# Reading a nanobody interface on a DUF3024 protein, one mutant at a time

## The target and its site

The target is a DUF3024 domain-containing protein from Acidiferrobacter, and the sequence below may be only one domain of it. "DUF" marks a domain of unknown function.

Target sequence: MNDLVAPPIHPNDVDRRRILRLLKNRRRYRYVTPTVLPGPEGYIVRSPCCSRTVDSAGGVIDVAWLRFRSGHNVWHLYRRDHITDAWVIQSAQPSLAEAVAELNDDPARVYWA

The binder is a nanobody, numbered here sequentially along its chain.

Starting binder sequence: QVQLVESGGGLVQAGDSLRLSCAASGRTSGSYGSGWFRQALGKEREFVAVINWSGRFTYYTDSVKGRFTISRDNAKNTVYLQMNSLKPEDTAVYYCARARELIQEEIGSPELYDYWGQGTQVTVSS

Folding the sequences together gives this model.
């Protein structure tokens, strides 16, 4: 039996809101309020800057990009390099929940700065 | 939505300089990375240089390091490629390209770039 409903396309509002809810489980920086924006094939997480080195004005910075790779059914998780102003791949995860869990744990301290 | 137009190509002698310009028109939002690629007759399109929005990050393919300089003027929506000490091996059609999001590991891949110009011919004779 084929599915009568096409698979979800990313970005979508349901998963954007799901990411917002999951981000409440952050290991650190629980008093800042991140935002989740639509991005290419996924979602971009922004947060108030925790480091004056990254943003001397104390503004909102890009933290992570959660990108779904439909051909491989995996989630790529990118960190933002604020010197190069470019994304750097950090991992590929089998599910959105696992990608957000890595972002929340941030064991290498590379996402939230 | 965004159109990129290259200019400044031409025929020059080895050792000469040229400056290529890439003017963008249309609606732009956010900060773009900009790059130059080139394609010699019978070869694959190859990466030349990239610059991020602020201009603080640049990267060059090895064969042009020290000779080529990428720069940008965001007020004019224009990216430049200053090409010094030109060699016959630099002969190619030069394309400017723009990426909505730069991915460091993919800056040399044409698939990263969302918008392309039509190209301008640079021919360097001995």
């Amino acid at each position: 039996m084929n599915d009568l409903v096409a698979p979800p396309i990313h970005p979508n509002d349901v998963d954007r809101r799901r990411i917002l809810r999951l981000l409440k489980n952050r290991r650190r920086y629980r008093y800042v309020t991140p935002t989740v924006l639509p991005g290419p094939e996924g979602y971009i997480v922004r947060s108030p800057c925790c480091s004056r080195t990254v943003d001397s004005a104390g503004g909102v910075i890009d933290v992570a990009w959660l990108r779904f790779r439909s051909g491989h059914n995996v989630w790529h998780l990118y960190r933002r390099d604020h010197i190069t102003d470019a994304w750097v791949i950090q991992s590929a995860q089998p599910s959105l929940a696992e990608a957000v869990a890595e972002l929340n744990d941030d064991p290498a301290r590379v996402y939230w700065a | 939505q965004v159109q990129l137009v290259e200019s400044g190509g031409g025929l020059v002698q080895a050792g000469d300089s040229l400056r290529l310009s890439c003017a963008a028109s249309g609606r732009t939002s956010g900060s773009y990375g900009s790059g130059w690629f080139r394609q010699a007759l019978g070869k694959e399109r190859e990466f030349v240089a990239v610059i991020n929005w602020s201009g603080r990050f640049t990267y060059y393919t090895d064969s042009v390091k020290g000779r080529f300089t990428i720069s940008r003027d965001n007020a004019k929506n224009t990216v430049y490629l200053q090409m010094n000490s030109l060699k016959p091996e630099d002969t190619a059609v030069y394309y400017c390209a723009r990426a909505r999001e730069l991915i460091q590991e993919e800056i040399g891949s044409p698939e990263l770039y969302d918008y392309w110009g039509q190209g301008t011919q640079v021919t360097v004779s001995s």

Every structure and every ranking here is computed, a model's prediction of binding and not a measurement.

The site is mostly strands. One stretch, D85 to I89, runs through acidic D85, small A86, aromatic W87, and greasy V88 and I89. Nearby lie W65 and Y78, the basic residues R67, R69 and R80, and loop residues P40, E41 and T84. In the starting design, the binder's CDR3 covers most of this surface: E101 forms a salt bridge with target R80, L102 lies against A86, and I103 sits against W65 and Y78. CDR2 adds N52 and F57 near T84.

Each mutant below starts from the running best. If it ranks higher, its substitutions are kept; if not, they are dropped.

## CDR3 along the W87 strand, CDR2 beside D85

What happens when Q104L and S31D are made together? Binder Q104 hydrogen-bonds to target D81 and T84, touches T84 and V88, and pairs backbone to backbone with W87. S31, in CDR1, has no lasting contact with the target.

The double mutant is predicted to be advantageous and becomes the running best. L104 gives up the side-chain hydrogen bonds but keeps the backbone one, and now rests against T84, A86 and V88. Nearby, binder R100 gains a salt bridge with target E41 and contact with P40. A nonpolar side chain probably suits A86 and V88 better than a polar one; D31 still touches nothing.

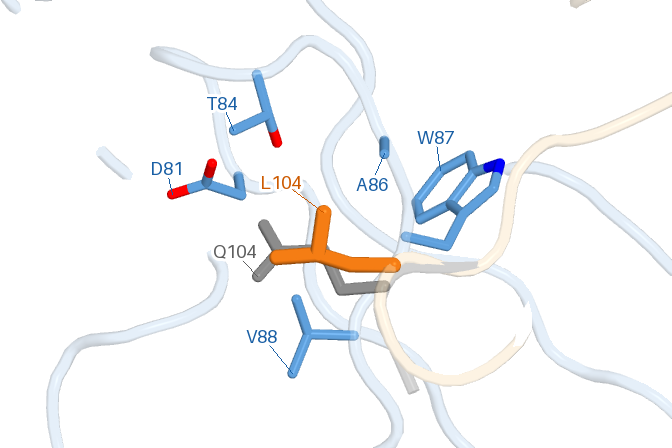
Close-up of Q104L, with the old side chain in gray, the new one in orange, and target residues D81, T84, A86, W87 and V88 in blue. Only one of the repeated predictions is pictured each time, with dashes for its possible hydrogen bonds; the text follows the consensus of the predictions, so the two can differ.

Can the neighbors of L104 be exchanged for close relatives? This mutant combines E101D, I103L and S54H. E101 holds R80 by a salt bridge, hydrogen-bonds to W87 and lies against P40, W65 and W87. I103 covers W65 and Y78, while S54 in CDR2 only grazes D85.

The trio is computed to be strongly unfavorable, so the running best stands. The model doesn't place this mutant with confidence, so its new contacts can't be read. Aspartate keeps the charge of glutamate but is shorter, which may weaken its reach to R80; the three effects can't be separated.

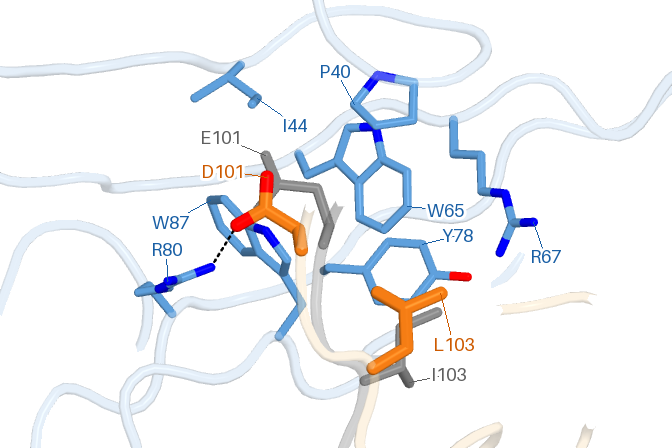
Close-up of E101D and I103L, with target residues P40, I44, W65, R67, Y78, R80 and W87.

What if residues that touch little or nothing are changed instead? W53R is in CDR2, S34M in CDR1 and L112N late in CDR3. None of the three original side chains has a lasting contact with the target.

This mutant is expected to be a stronger binder, and all three substitutions are carried forward. R53 now forms a salt bridge with target D85, although it also sits near R80, a like charge. N112 makes slight contact with R67, and M34 makes none. R100 keeps its bond to E41 but loses P40 and comes close to R67. The new pairing of opposite charges at D85 is the likeliest help, though the three changes were not tested apart.

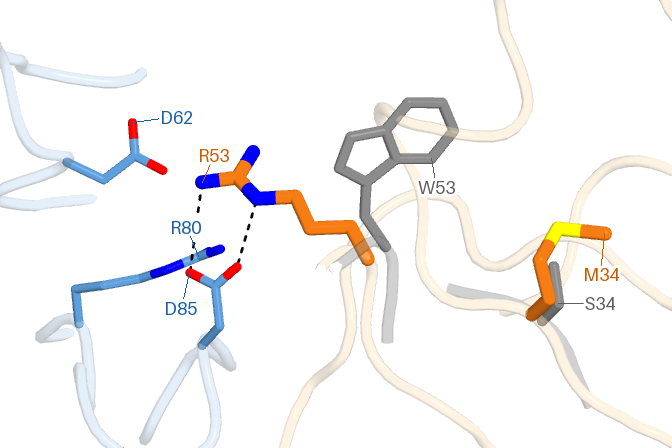
Close-up of W53R and S34M, with target residues D62, R80 and D85.

## Leucines 102 and 104, and the edge at T84

Would aromatic rings cover the strand better than leucines? L102F and L104Y put that to the test. L102 rests against A86, L104 against T84, A86 and V88, and both pair with the backbone of W87.

The prediction is heavily damaging, and the running best is unchanged. No trustworthy placement emerges for either new side chain. Both rings are bulkier than leucine, so crowding is a reasonable guess, but only a guess.

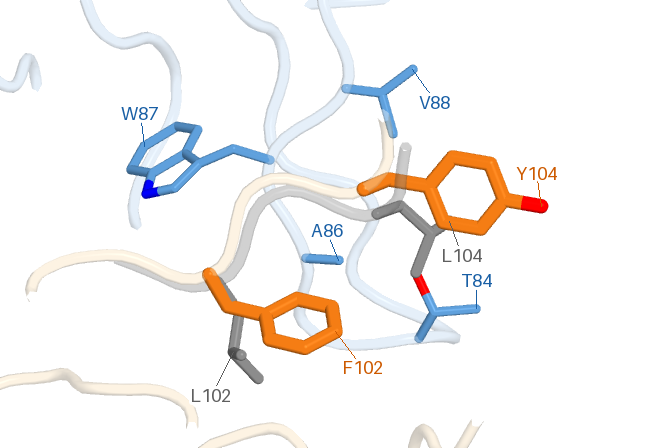
Close-up of L104Y and L102F, with target residues T84, A86, W87 and V88.

Is a slimmer, more flexible side chain acceptable at 104? L104M is paired with F57S, which replaces the CDR2 phenylalanine that lies against T84.

This pair ranks lower in the prediction, plainly but not drastically, and is not kept. M104 still covers A86 and V88 and keeps the backbone bond to W87, but it loses T84. S57 makes only glancing contact with I83 and T84. Both changes thin the nonpolar cover over T84, which may be the cost.

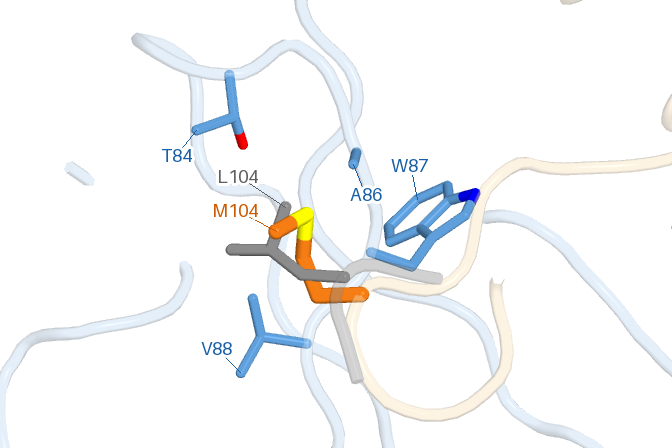
Close-up of L104M, with target residues T84, A86, W87 and V88.

Does isoleucine, as greasy as leucine but branched differently, serve at 104? Here L104I comes with F57I and L102Y, so all three residues around T84 and A86 change at once.

The mutant is computed to be far less favorable, and the running best holds. Its pose is too uncertain to interpret. Tyrosine at 102 is larger and more polar than leucine beside small A86, a possible problem, but no single substitution can be blamed.

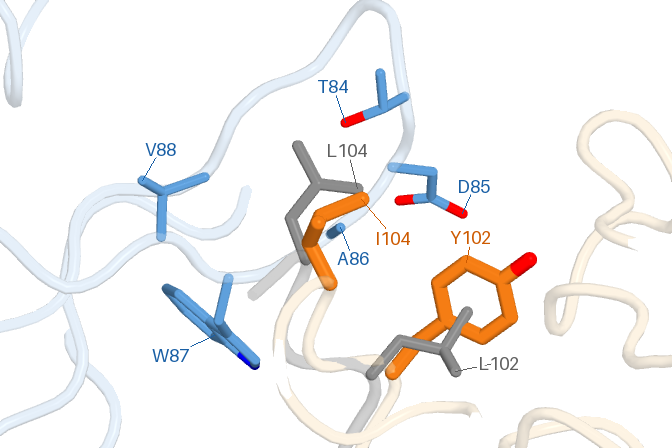
Close-up of L104I and L102Y, with target residues T84, D85, A86, W87 and V88.

What if L102Y is kept but its partner is R53I? R53 is the arginine bound to D85 and close to R80; L102 still lies on A86.

It is expected to be a much weaker binder and is set aside. Again the model settles on no reliable arrangement. Isoleucine has no charge, so it cannot form the salt bridge with D85, which probably contributes; the share owed to L102Y stays unknown.

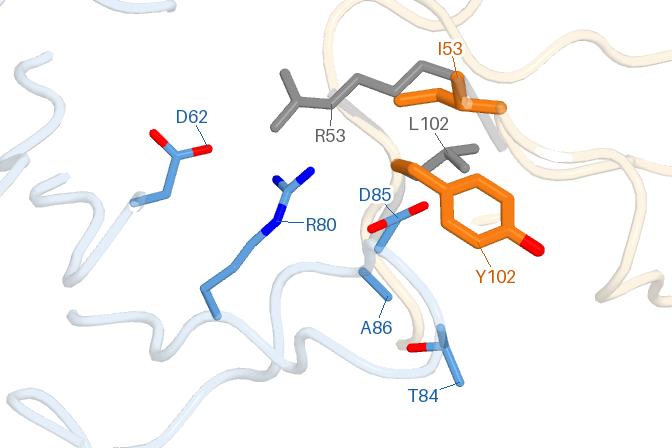
Close-up of L102Y and R53I, with target residues D62, R80, T84, D85 and A86.

How does phenylalanine at 104 compare with methionine? L104F is joined to F57S, the same CDR2 change that accompanied L104M.

The prediction is severely damaging, and nothing is carried forward. F104 keeps the backbone bond to W87, but its side chain loses T84, A86 and V88, even though R100 regains P40. Since S57 is common to both mutants, the comparison singles out position 104: phenylalanine is predicted to be worse there than methionine, likely because the rigid ring fits less well.

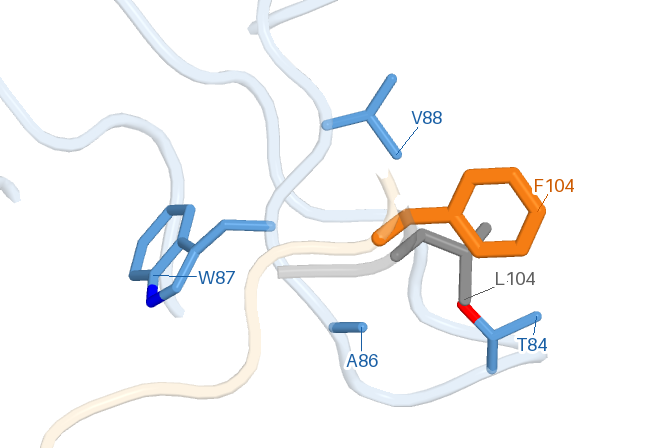
Close-up of L104F, with target residues T84, A86, W87 and V88.

## The polar and charged contacts of CDR3 and CDR2

Can E101 lose its charge but keep its shape? E101Q does nearly that, and N52Q lengthens the CDR2 side chain that hydrogen-bonds to the backbone of T84.

The double mutant ranks far lower by prediction, leaving the running best in place. Q101 still touches P40, W65 and W87 and still hydrogen-bonds to W87, but the salt bridge with R80 is gone. Q52 shifts its hydrogen bond to the backbone of D85, and R53 loses its salt bridge there. The loss of two charge pairings is the probable reason.

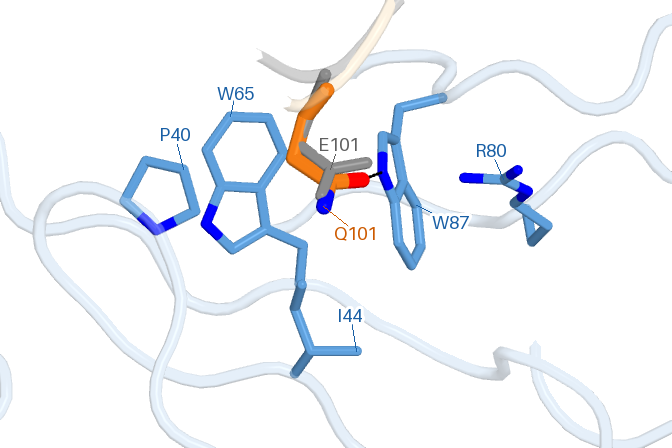
Close-up of E101Q, with target residues P40, I44, W65, R80 and W87.

Could greasy contact replace charge altogether? E101I and R100Y remove neighboring charges: E101 is bound to R80, and R100 is bound to E41 while sitting near R67.

This is computed to be strongly unfavorable, and both substitutions are dropped. I101 still rests against P40, W65 and W87, but can form neither the salt bridge nor the hydrogen bond. Y100 has no lasting contact. Nonpolar cover alone does not seem to make up for the lost charge pairs.

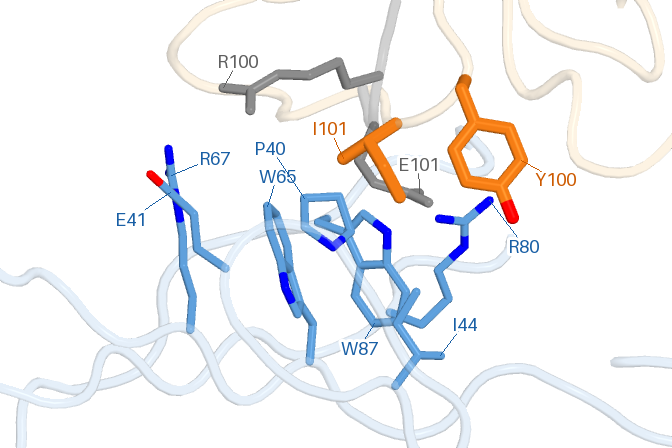
Close-up of E101I and R100Y, with target residues P40, E41, I44, W65, R67, R80 and W87.

Does shortening the next acid matter? E105D is tried alongside L104F. E105 lies against V88, and its side chain hydrogen-bonds to the backbone of I89.

The pair is predicted to be much weaker, so the running best stays. D105 keeps only slight contact with I89, in line with its shorter reach. F104 again holds W87 through the backbone alone, with its side chain off the neighboring residues. L104F already did poorly in other company, so the harm from E105D is not isolated.

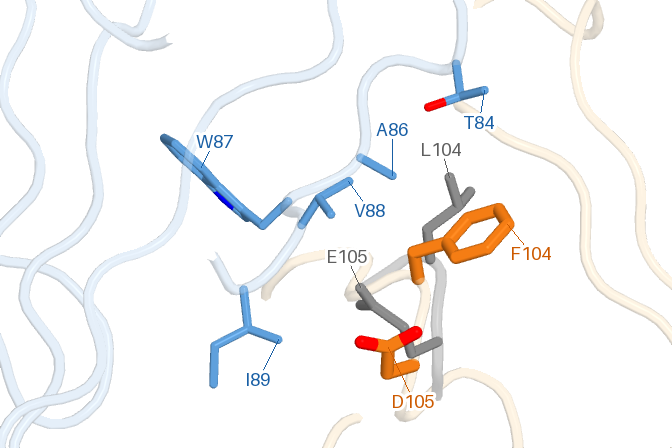
Close-up of L104F and E105D, with target residues T84, A86, W87, V88 and I89.

## Around T84 and A86

What if the aromatic character at 57 is kept and a ring is added at 102? F57Y keeps a ring over T84, and L102F places one beside A86.

The mutant is expected to be a far weaker binder and is discarded. Oddly, both new residues keep the contacts of the old ones, including the backbone bond from F102 to W87. The losses appear next door: E101 no longer pairs with R80, and L104 leaves T84. The larger ring at 102 may disturb its neighbors, but F57Y could share the blame.

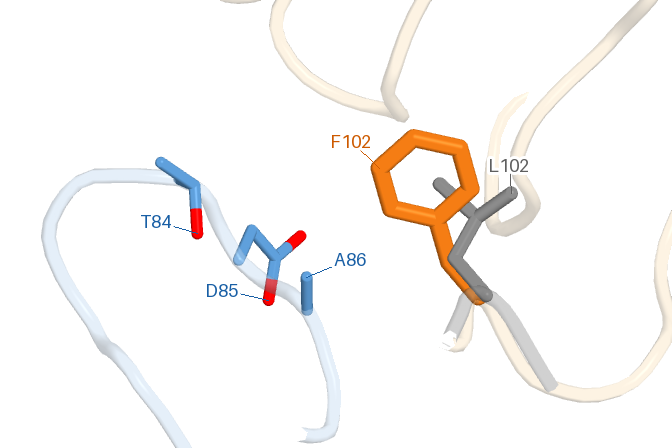
Close-up of L102F, with target residues T84, D85 and A86.

Does N52 matter for its polarity? N52L removes it, again together with F57Y. N52 hydrogen-bonds to the backbone of T84, and F57 lies over the same residue.

A large predicted drop follows, and the running best is retained. The pose is unclear, so the new contacts stay unknown. Leucine's side chain cannot hydrogen-bond, which makes the loss of that link to T84 a sensible suspect.

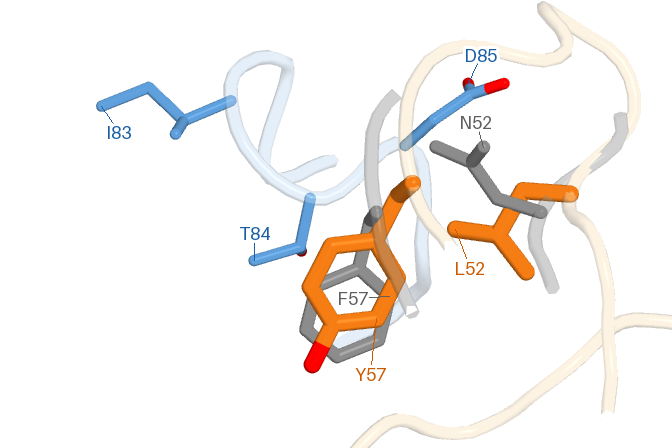
Close-up of F57Y and N52L, with target residues I83, T84 and D85.

How do a reshaped L102 and a polar L104 fare? The substitutions are L102I and L104N, at the two leucines that pair with the backbone of W87.

Together they are computed to be highly damaging, and neither is kept. I102 preserves its contact with A86, and both backbone bonds survive. N104, however, no longer covers T84, A86 or V88; it is smaller and polar, a poor match for a nonpolar patch.

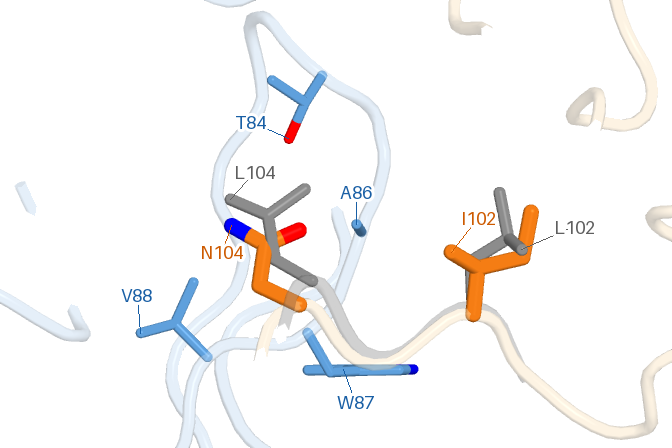
Close-up of L104N and L102I, with target residues T84, A86, W87 and V88.

## CDR1 and the far part of CDR3

Can residues away from the target affect the ranking? G33A in CDR1 and I107L in CDR3 replace two residues with no lasting target contact.

The mutant is predicted to be advantageous, and both changes join the running best. Neither A33 nor L107 touches the target, but R100 regains its contact with P40 while keeping its salt bridge with E41. How the two substitutions lead to that is not visible in the contacts.

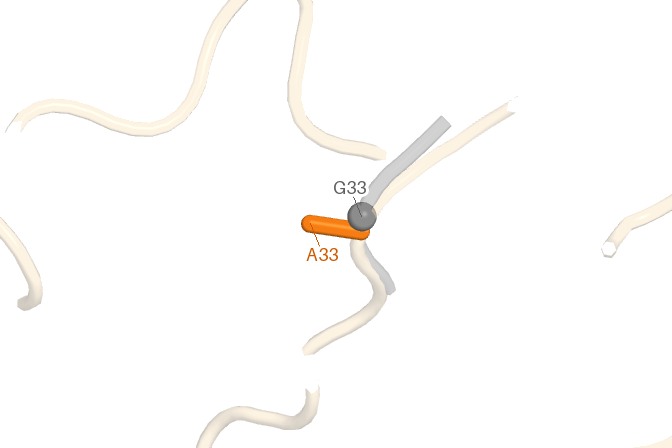
Close-up of G33A, with no target residue near enough to be drawn.

What about two more CDR1 positions, S29F and G30S? Neither original residue has a lasting contact with the target.

This mutant ranks higher in the prediction and becomes the running best. F29 and S30 remain clear of the target, and no other contact changes, so the contacts offer no explanation.

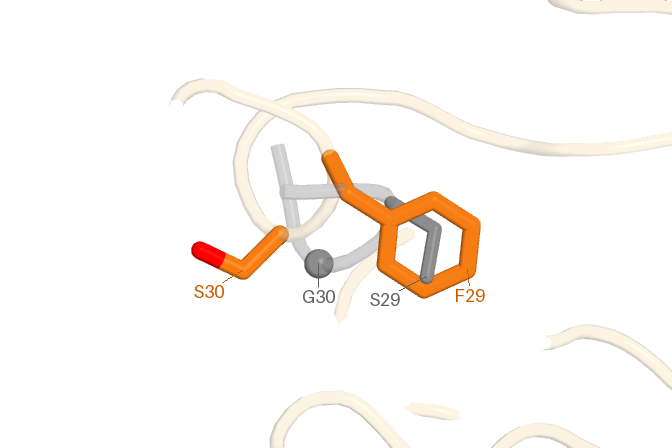
Close-up of S29F and G30S, with no target residue near enough to be drawn.

## The arginines beside D85 and E41

Would the original tryptophan at 53 do better in this improved setting? R53W restores it, and R100P removes the arginine that bonds to E41, touches P40 and sits near R67.

The prediction is strongly damaging, and the running best stands. W53 does lie against D85 and hydrogen-bonds to it, but has no charge to pair with it. P100 has no lasting contact. Two salt bridges vanish, the likeliest cause.

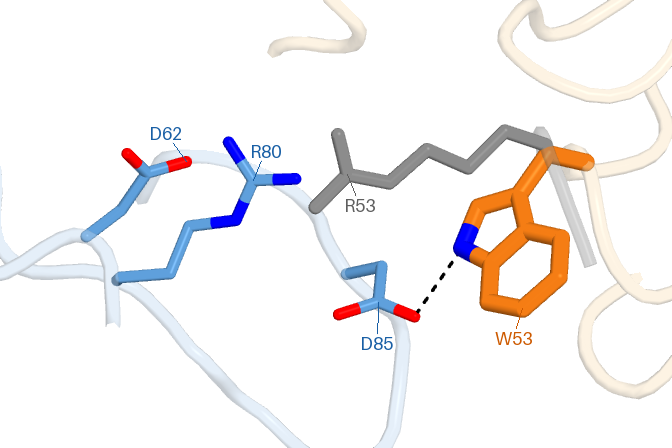
Close-up of R53W, with target residues D62, R80 and D85.

Does a third change, N112L, alter that picture? R53W and R100P are repeated, while N112, which makes slight contact with R67, becomes leucine again.

The triple mutant is also expected to be much weaker than the running best. W53 and P100 behave as before, L112 touches nothing steadily, and E101 loses P40 and W65. The same missing charge pairs offer the simplest explanation.

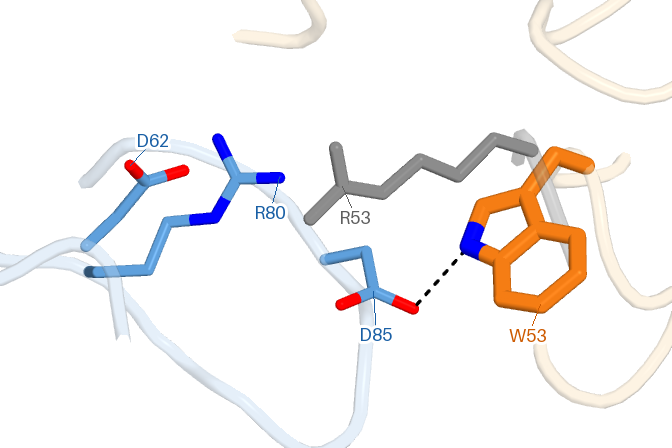
Close-up of R53W, with target residues D62, R80 and D85.

Can tyrosines take over both CDR2 positions? N52Y and R53Y replace the hydrogen bond to T84's backbone and the salt bridge with D85.

The pair ranks far lower by prediction and is not kept. The model gives no dependable pose. Tyrosine is bulkier than asparagine and, unlike arginine, carries no positive charge to offer D85; either could matter.

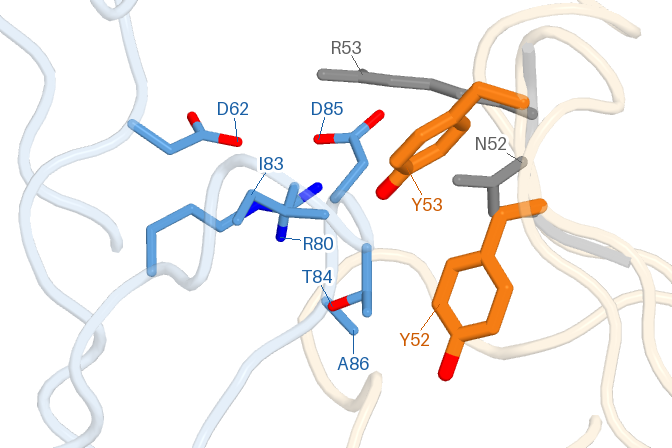
Close-up of R53Y and N52Y, laid onto the earlier design's pose, with target residues D62, R80, I83, T84, D85 and A86.

## The best design and what this target wants

The overall best is the mutant that added S29F and G30S. It also carries S31D, G33A, S34M, W53R, Q104L, I107L and L112N, and is predicted to be far better than the starting design.

Final binder sequence: QVQLVESGGGLVQAGDSLRLSCAASGRTFSDYAMGWFRQALGKEREFVAVINRSGRFTYYTDSVKGRFTISRDNAKNTVYLQMNSLKPEDTAVYYCARARELILEELGSPENYDYWGQGTQVTVSS

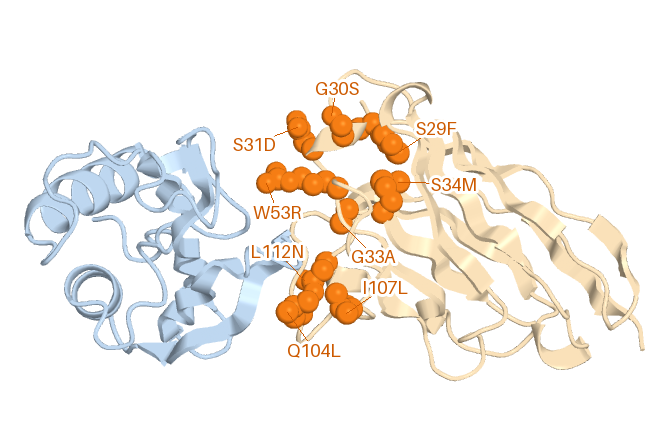
The whole final complex, target in pale blue and binder in pale orange, with side chains that differ from the start as orange spheres.

The predictions favor a CDR3 that matches the target's alternation of charged and greasy surface. At 104 they favor leucine over T84, A86 and V88; glutamine, methionine, phenylalanine, tyrosine, isoleucine and asparagine all belong to lower-ranked designs, though always with other differences. Leucine is also the safest choice at 102: phenylalanine, tyrosine and isoleucine fare badly in combination, even where contact with A86 survives.

Charge needs matching. Glutamate at 101 suits R80, and aspartate, glutamine and isoleucine all appear in much weaker predictions. Arginine at 100 answers E41, and arginine at 53 answers D85, despite the like charges of R67 and R80 nearby. Uncharged replacements at either position are best avoided.

Asparagine at 52, bonding to the backbone of T84, and phenylalanine at 57, covering that residue, are worth keeping, though no substitution there was tested alone. The same caution applies to I103 and E105, each changed only once and in company. Finally, CDR1 is worth exploring: substitutions there accompany several predicted gains without touching the target, for reasons the contacts don't reveal.